# A nanobody against a bacterial HigA antidote protein

The target is a bacterial addiction module antidote protein of the HigA family, or possibly one domain of it: MAPVSHPGRLLKRELAARKLSANRLALDIGVPSGRITDILNGRRSITADTAVRLGRYFGNAPQFWLDLQSQYDIAVIERDKGAEIDRQVRPADAA

The starting nanobody is: EVQLVESGGGLVQAGGSLRLSCVASGITSRLDTNAWYRQPPGNERDWVATIAKTSSLYADSVKGRFTVSRDNAKNTLYLQMNSLEPEDTATYYCWDWYNDIWGQGTLVTVSS

Here is the predicted structure of the unmutated complex.
Amino acid sequence: MAPVSHPGRLLKRELAARKLSANRLALDIGVPSGRITDILNGRRSITADTAVRLGRYFGNAPQFWLDLQSQYDIAVIERDKGAEIDRQVRPADAA
Amino acid sequence: EVQLVESGGGLVQAGGSLRLSCVASGITSRLDTNAWYRQPPGNERDWVATIAKTSSLYADSVKGRFTVSRDNAKNTLYLQMNSLEPEDTATYYCWDWYNDIWGQGTLVTVSS
């Protein structure tokens, strides 16, 4: 089974590369510092609100962060429930 | 087994351009989020750029000069490096976020 990486790990690497603390980021984007630290430690999802704020801060599309979250969410379901879902779901008729 | 193999490094004059490739083999069927990092001689590894499904993010030092792209048909990640400077000299590594694996690196040397 492939490892599953929470998007907070990428955000942690981004902060390290910029020598930026979680508390400084939280202040700069107007959120409680606990939100950022929870994301960095894999305890909290990146929501649309957070993604828009991060996009404004880093100068990229909010979709960047939401893509990571979506990929993670799907990967977790595949790891944890993939075989069960395969047994339960009948694929649509291709013809 | 999943492997990433970088290529395209070499010696180039300042102001020149170079395109790096990173080919995924094995099972990196989900090249959705990937990154380039670089390690200058005698220094720590620095982040360069990350490409996700719909957008990319760049380190300030390379923004406007480097472009990350991906060809899913070839399972290949690219880094187009333009207006190269001597400080861009480093071993460049590709990274796959989903599998948390690294390539072996390709050396880029930019001479003045």

The site on the target includes an N-terminal loop (Pro3, Val4, Ser5) and a helical stretch bearing Arg9, Leu10, Arg13, Glu14 and Arg18. Further along the chain come helical Phe58, a loop with Asn60 and Ala61, and a helical run of Gln63, Phe64, Trp65, Asp67, Leu68, Ser70 and Gln71. Both chains are numbered sequentially, with no antibody numbering scheme.

Every structure and every effect on binding described here comes from computation, not from experiment. Each design is made by mutating the current lead and is compared with it. The first lead is the starting nanobody, which cannot be placed on the target with confidence.

1. S56R+Y98D+N99L puts a positive charge in CDR2 and an acid beside a hydrophobic residue in CDR3. None of the original residues has a known partner. Predicted affinity is lower, and the starting nanobody remains the lead. The binding mode is still uncertain, so contacts cannot explain the drop.

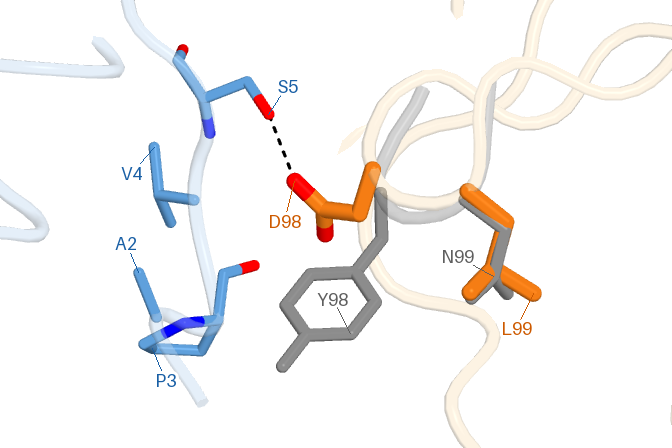
Y98D and N99L near target Ala2, Pro3, Val4 and Ser5, with the old binder laid onto the new pose and old side chains gray, new ones orange and target residues blue. The close-ups each come from a single predicted structure, whose polar contacts are dashed; the discussion ignores those that don't recur across predictions.

2. L57Y+Y98F replaces a CDR2 leucine with an aromatic ring and removes a hydroxyl from CDR3, again at positions with no established contacts. This design also has lower predicted affinity and is set aside. Without a reliable model of the complex, the cause remains open.

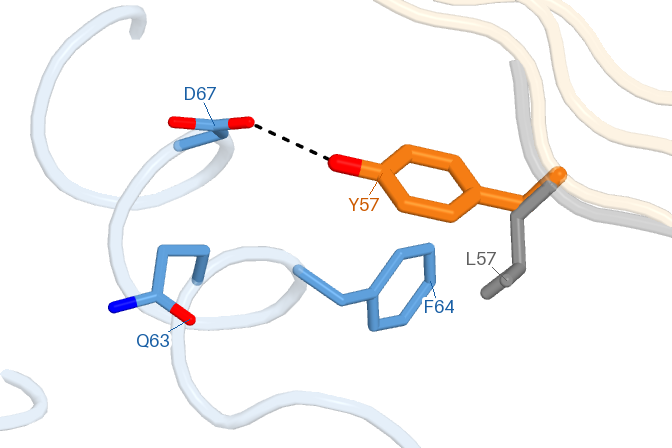
L57Y near target Gln63, Phe64 and Asp67, with the old binder laid onto the new pose.

3. A52V+S55H+Y98D enlarges two small CDR2 residues and makes CDR3 more acidic; the partners of all three are so far undefined. Predicted affinity is higher, and the design becomes the current lead. A credible pose emerges, in which Val52 lies against target Phe64, Asp67 and Leu68, and His55 against target Ala61, Gln63 and Phe64. Asp98 only grazes target Ala2, Pro3 and Gln71. The added CDR2 bulk plausibly anchors the nanobody around the target's Phe64 ring, although no mutation is tested alone.

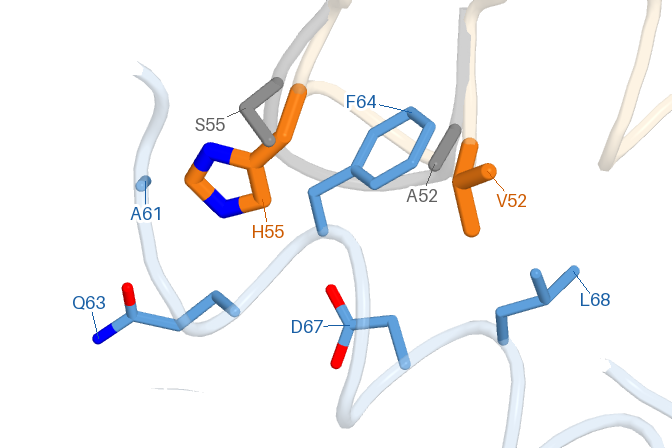
S55H and A52V with target Ala61, Gln63, Phe64, Asp67 and Leu68.

4. S56K+W97N alters a CDR2 serine that brushes target Asn60 and Phe64, and a CDR3 tryptophan that rests on target Ser5, His6 and Leu68. The result is lower predicted affinity, and design 3 stays the lead. The pose becomes uncertain again. Replacing a broad nonpolar ring with a small amide may remove needed packing, but the lysine could also be responsible.

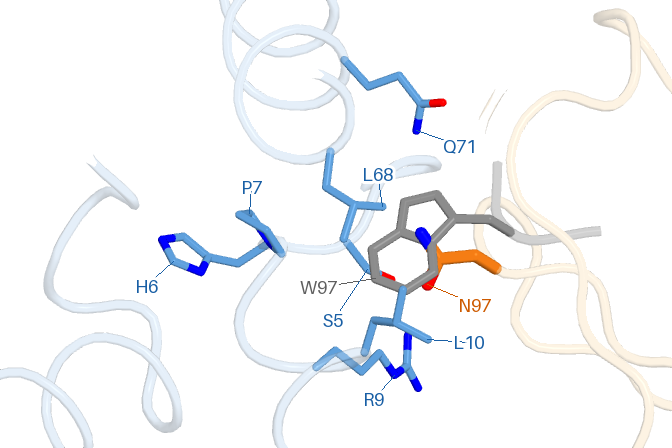
W97N with target Ser5, His6, Pro7, Arg9, Leu10, Leu68 and Gln71.

5. V52Y places an aromatic ring where the CDR2 valine meets target Phe64, Asp67 and Leu68. Predicted affinity is far lower, and the mutation is discarded. No dependable pose survives, which suggests that the space against this helix is too tight for tyrosine.

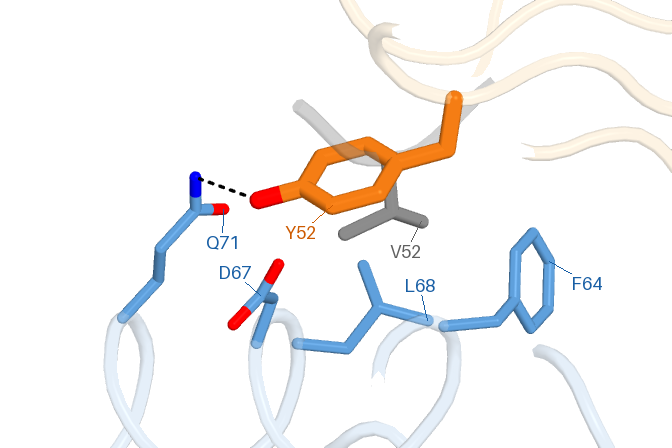
V52Y with target Phe64, Asp67, Leu68 and Gln71.

6. D32Y+W97L changes a CDR1 aspartate lying against target Gln71 and the tryptophan that covers target Ser5, His6 and Leu68. The pair gives higher predicted affinity and is carried forward. Tyr32 packs against target Asp67 and Gln71 and hydrogen-bonds to the Asp67 backbone, while Leu97 keeps only target Ser5. Elsewhere, nanobody Thr50 gains a hydrogen bond to target Glu14, and nanobody Trp47 and Asp100 pack against target Ala17 and Arg9, respectively. The salt bridge from nanobody Asp60 to target Arg18 is lost, as are hydrogen bonds to target Gln71 and Phe58. Removing an acid near the target's Asp67 may help, as may a slimmer CDR3 that lets the nanobody settle differently.

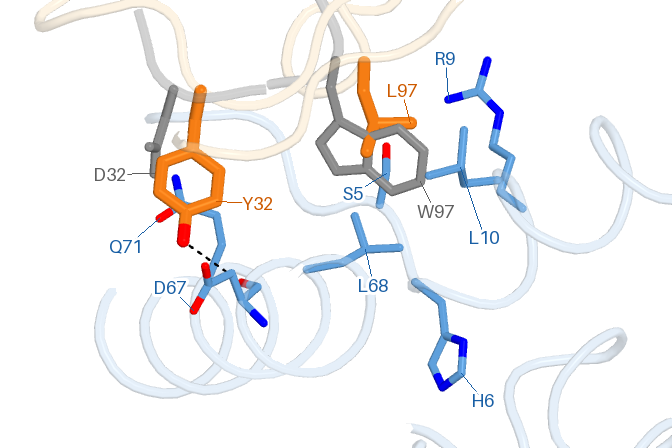
W97L and D32Y with target Ser5, His6, Arg9, Leu10, Asp67, Leu68 and Gln71.

7. L97D+N99K+D100Y rearranges the charges of CDR3. In the lead, Leu97 contacts target Ser5, Asn99 skims target Pro3, and Asp100 forms a salt bridge with target Arg9. Predicted affinity is much lower, so design 6 is retained. Asp97 pairs with target Arg13, but nanobody Trp95 stops packing against that arginine. Tyr100 packs and hydrogen-bonds with target Ser5 and Arg9, and Lys99 has no stable partner. The new polar contacts apparently fail to make up for the lost Arg9 salt bridge and nonpolar packing.

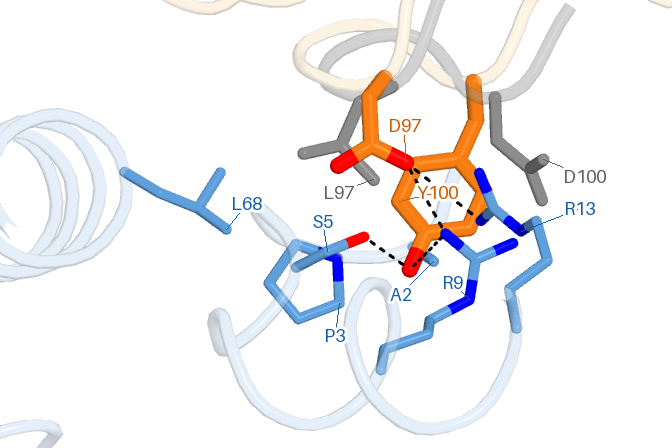
L97D and D100Y with target Ala2, Pro3, Ser5, Arg9, Arg13 and Leu68.

8. T28N changes a CDR1 threonine that has no persistent contact with the target. Predicted affinity is higher, making this the current lead. Asn28 touches target Met1, and its neighbors adjust. Nanobody Tyr32 leaves target Asp67 for Val4, while nanobody Thr33 reaches target Leu10 and recovers a hydrogen bond to Gln71. The gain belongs to this one mutation, but it may arise more from the reseating of CDR1 than from contact with a probably mobile chain end.

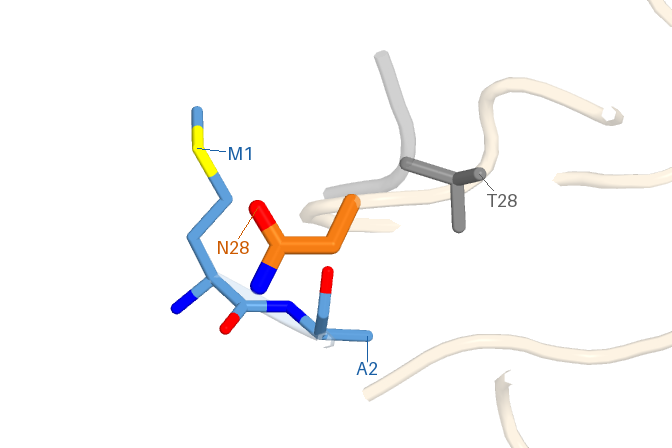
T28N near target Met1 and Ala2, with the old binder laid onto the new pose.

9. L57V shortens a CDR2 leucine that sits among target Glu14, Phe58, Asn60 and Phe64. Predicted affinity falls far lower, and the leucine is kept. Valine still touches target Asn60 and Phe64 but no longer reaches Glu14 or Phe58. Nanobody Thr50 also loses its bond to target Glu14, and nanobody His55 its contact with target Ala61, while new packing appears at target Leu10 and Gln71. Hydrophobicity alone is evidently insufficient: this partly aromatic recess seems to need leucine's length and shape.

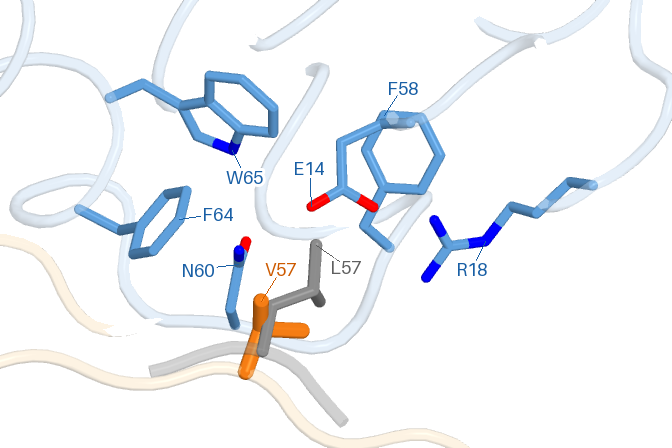
L57V with target Glu14, Arg18, Phe58, Asn60, Phe64 and Trp65.

10. L97F+N99R returns to CDR3. Leu97 now packs against target Ser5, Arg9 and Leu10, with a backbone hydrogen bond to Arg9, and Asn99 is in glancing contact with target Ala2. Predicted affinity is essentially unchanged, and design 8 remains the lead. Phe97 preserves the leucine's contacts and adds target Leu68, whereas Arg99 finds no lasting partner. Nanobody Trp95 gains contact with target Leu10, but Thr33 loses it, and nanobody Tyr32 and Asp98 both leave target Val4. The ring seems to be tolerated, with gains and losses canceling.

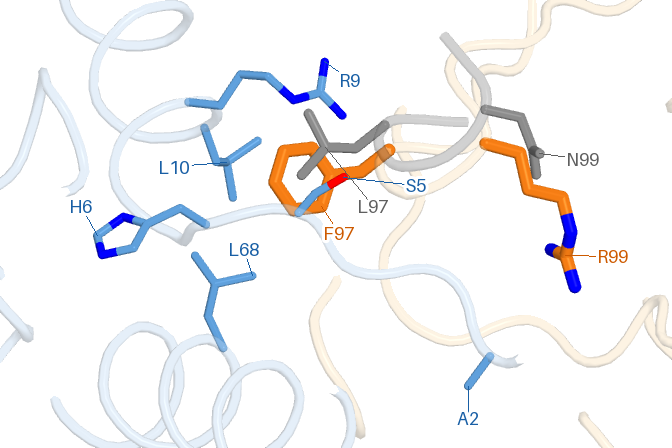
L97F and N99R with target Ala2, Ser5, His6, Arg9, Leu10 and Leu68.

11. N28G+V52N removes the CDR1 side chain touching target Met1 and puts an amide in place of the valine against target Phe64, Asp67 and Leu68. Far lower predicted affinity follows, and neither mutation is kept. The nanobody can no longer be positioned reliably. A polar group probably suits the target's Phe64 and Leu68 poorly, though glycine may also loosen CDR1.

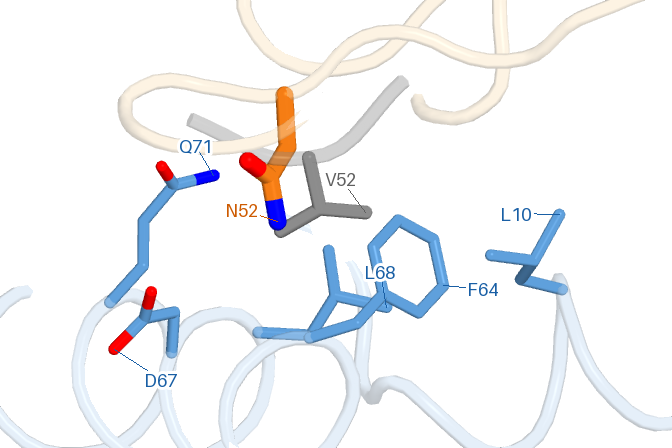
V52N with target Leu10, Phe64, Asp67, Leu68 and Gln71.

12. T33N+L57F alters the CDR1 threonine that touches target Leu10 and Leu68 and hydrogen-bonds to Gln71, along with the leucine among target Glu14, Phe58, Asn60 and Phe64. Predicted affinity is much lower, leaving the lead unchanged. Asn33 gives up only target Leu10, and Phe57, despite its size, loses target Phe58. Other packing against target Val4, Ala61 and Asp67 disappears, and new polar bonds to target Lys19 and Asp67 do not compensate. Taken with design 9, this suggests that shape matters at nanobody position 57, although T33N may share the cost.

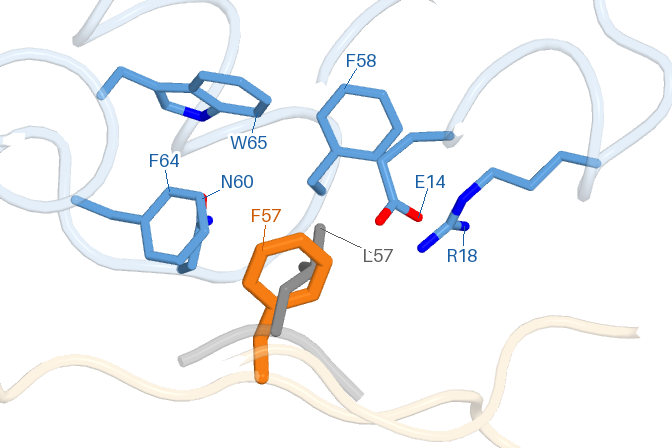
L57F with target Glu14, Arg18, Phe58, Asn60, Phe64 and Trp65.

13. L97T+D98P changes adjacent CDR3 residues. Leu97 engages target Ser5, Arg9 and Leu10, while Asp98 lies against target Val4 and hydrogen-bonds to both the side chain and backbone of Ser5. The design has far lower predicted affinity and is dropped. The pose shifts, leaving Thr97 just within reach of target Ser5, and Pro98 of target Val4 and Ala75. Threonine is shorter than leucine, and proline has neither a carboxylate nor a backbone NH, so together they probably release the target's N-terminal loop.

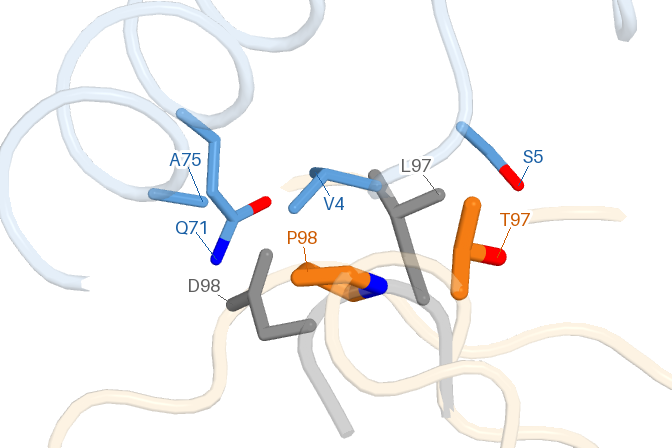
D98P and L97T near target Val4, Ser5, Gln71 and Ala75, with the old binder laid onto the new pose.

14. Y32T+W95Y reduces two aromatic side chains: Tyr32 in CDR1, which spans target Val4 and Gln71, and Trp95 in CDR3, which lies against target Arg13. Predicted affinity is far lower, and design 8 continues as the lead. Thr32 makes only marginal contact with target Gln71, and Tyr95 with target Arg9. Nanobody Thr33 loses its packing, nanobody Thr50 loses its bond to target Glu14, and nanobody Lys63 approaches the like-charged target Arg18. The smaller side chains likely cover too little surface to hold the nanobody in place.

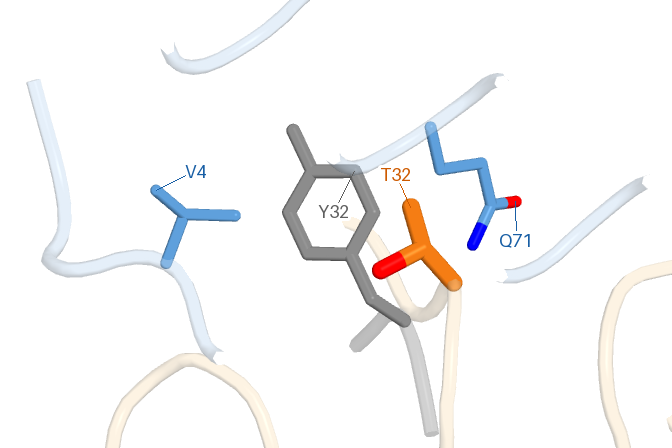
Y32T with target Val4 and Gln71.

15. T50W+N99R enlarges a CDR2 threonine that contacts target Leu10 and Phe64 and hydrogen-bonds to Glu14, and replaces the asparagine that grazes target Ala2. Predicted affinity is higher, and both mutations enter the lead. Trp50 keeps the threonine's contacts and extends to target Arg13. Nanobody Thr33 and Leu97 give up target Leu10 and Ser5, respectively. An indole suits this spot because it offers both a broad nonpolar face and a hydrogen-bond donor. Since Arg99 again has no regular partner, tryptophan is the likelier source of the gain, though it is not tested alone.

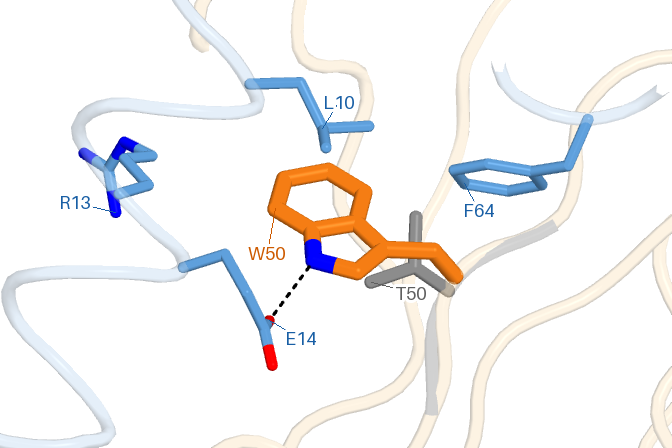
T50W with target Leu10, Arg13, Glu14 and Phe64.

16. W50V+S56P+L97G changes the tryptophan against target Leu10, Arg13, Glu14 and Phe64, the serine whose backbone hydrogen-bonds to target Asn60, and the leucine against target Arg9 and Leu10. Predicted affinity is much lower, and the mutations are rejected. Val50 retains only target Leu10 and Phe64, Pro56 loses the backbone bond, and Gly97 scarcely reaches target Ser5. Any of these losses could contribute. The salt bridge from nanobody Asp60 to target Arg18 returns, as it does in designs 7, 13 and 14, without rescuing predicted affinity.

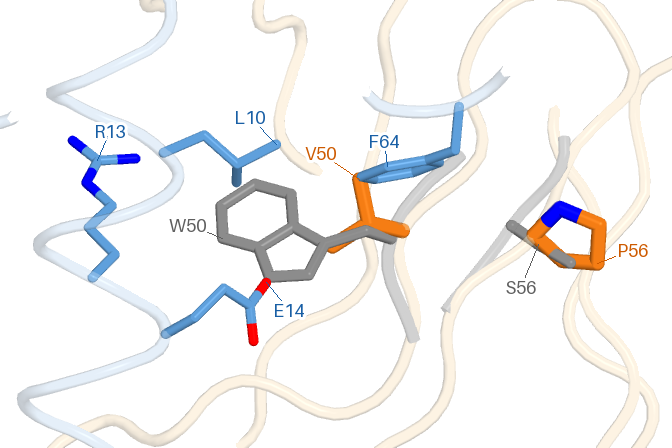
W50V and S56P with target Leu10, Arg13, Glu14 and Phe64.

Design 15 is the best overall, with a confidently modelled interface and far higher predicted affinity than the starting nanobody. It carries T28N+D32Y+T50W+A52V+S55H+W97L+Y98D+N99R, and its sequence is: EVQLVESGGGLVQAGGSLRLSCVASGINSRLYTNAWYRQPPGNERDWVAWIVKTHSLYADSVKGRFTVSRDNAKNTLYLQMNSLEPEDTATYYCWDLDRDIWGQGTLVTVSS

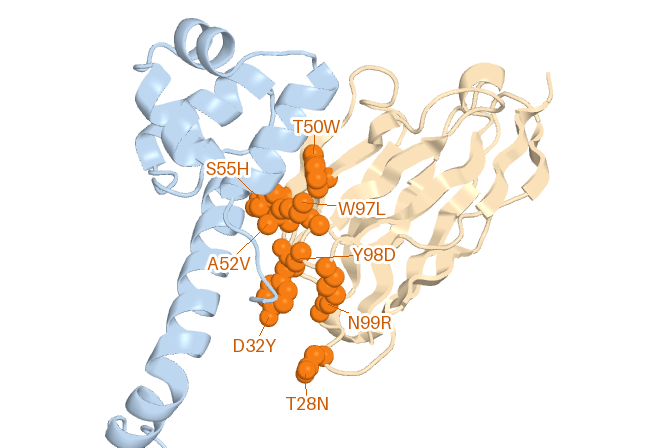
The whole final complex, with the target pale blue, the nanobody pale orange and side chains that differ from the start shown as orange spheres.

The predictions favor a binder that fits closely around the target's Leu10, Phe64 and Leu68 and supplies polar partners at the edges. In CDR2, this means a compact nonpolar valine at position 52, a leucine at 57 reaching target Phe58 and Trp65, and a tryptophan at 50 that combines packing with a bond to target Glu14. Nanobody His55 covers the edge of this patch, and the backbone of nanobody Ser56 bonds to target Asn60.

In CDR3, the favored arrangement has Trp95 against target Arg13, leucine or phenylalanine at 97 against target Arg9 and Leu10, and aspartates at 98 and 100 for target Ser5 and Arg9. In CDR1, Tyr32 and Thr33 engage target Gln71. Asn28 is favored although it has no firm contact in the final model, and Arg99 appears to be merely tolerated. Framework Tyr37 and Trp47 add contacts with target Arg13 and Glu14.

The clearest things to avoid are a bulky ring at nanobody position 52 and a shorter side chain at 57. Combined mutations also argue against a polar residue at 52, aromatic rings at 57, small or polar residues at 97, proline at 56 or 98, and shrinking the aromatics at 32, 50 and 95. Across these predictions, a new salt bridge does not make up for lost packing.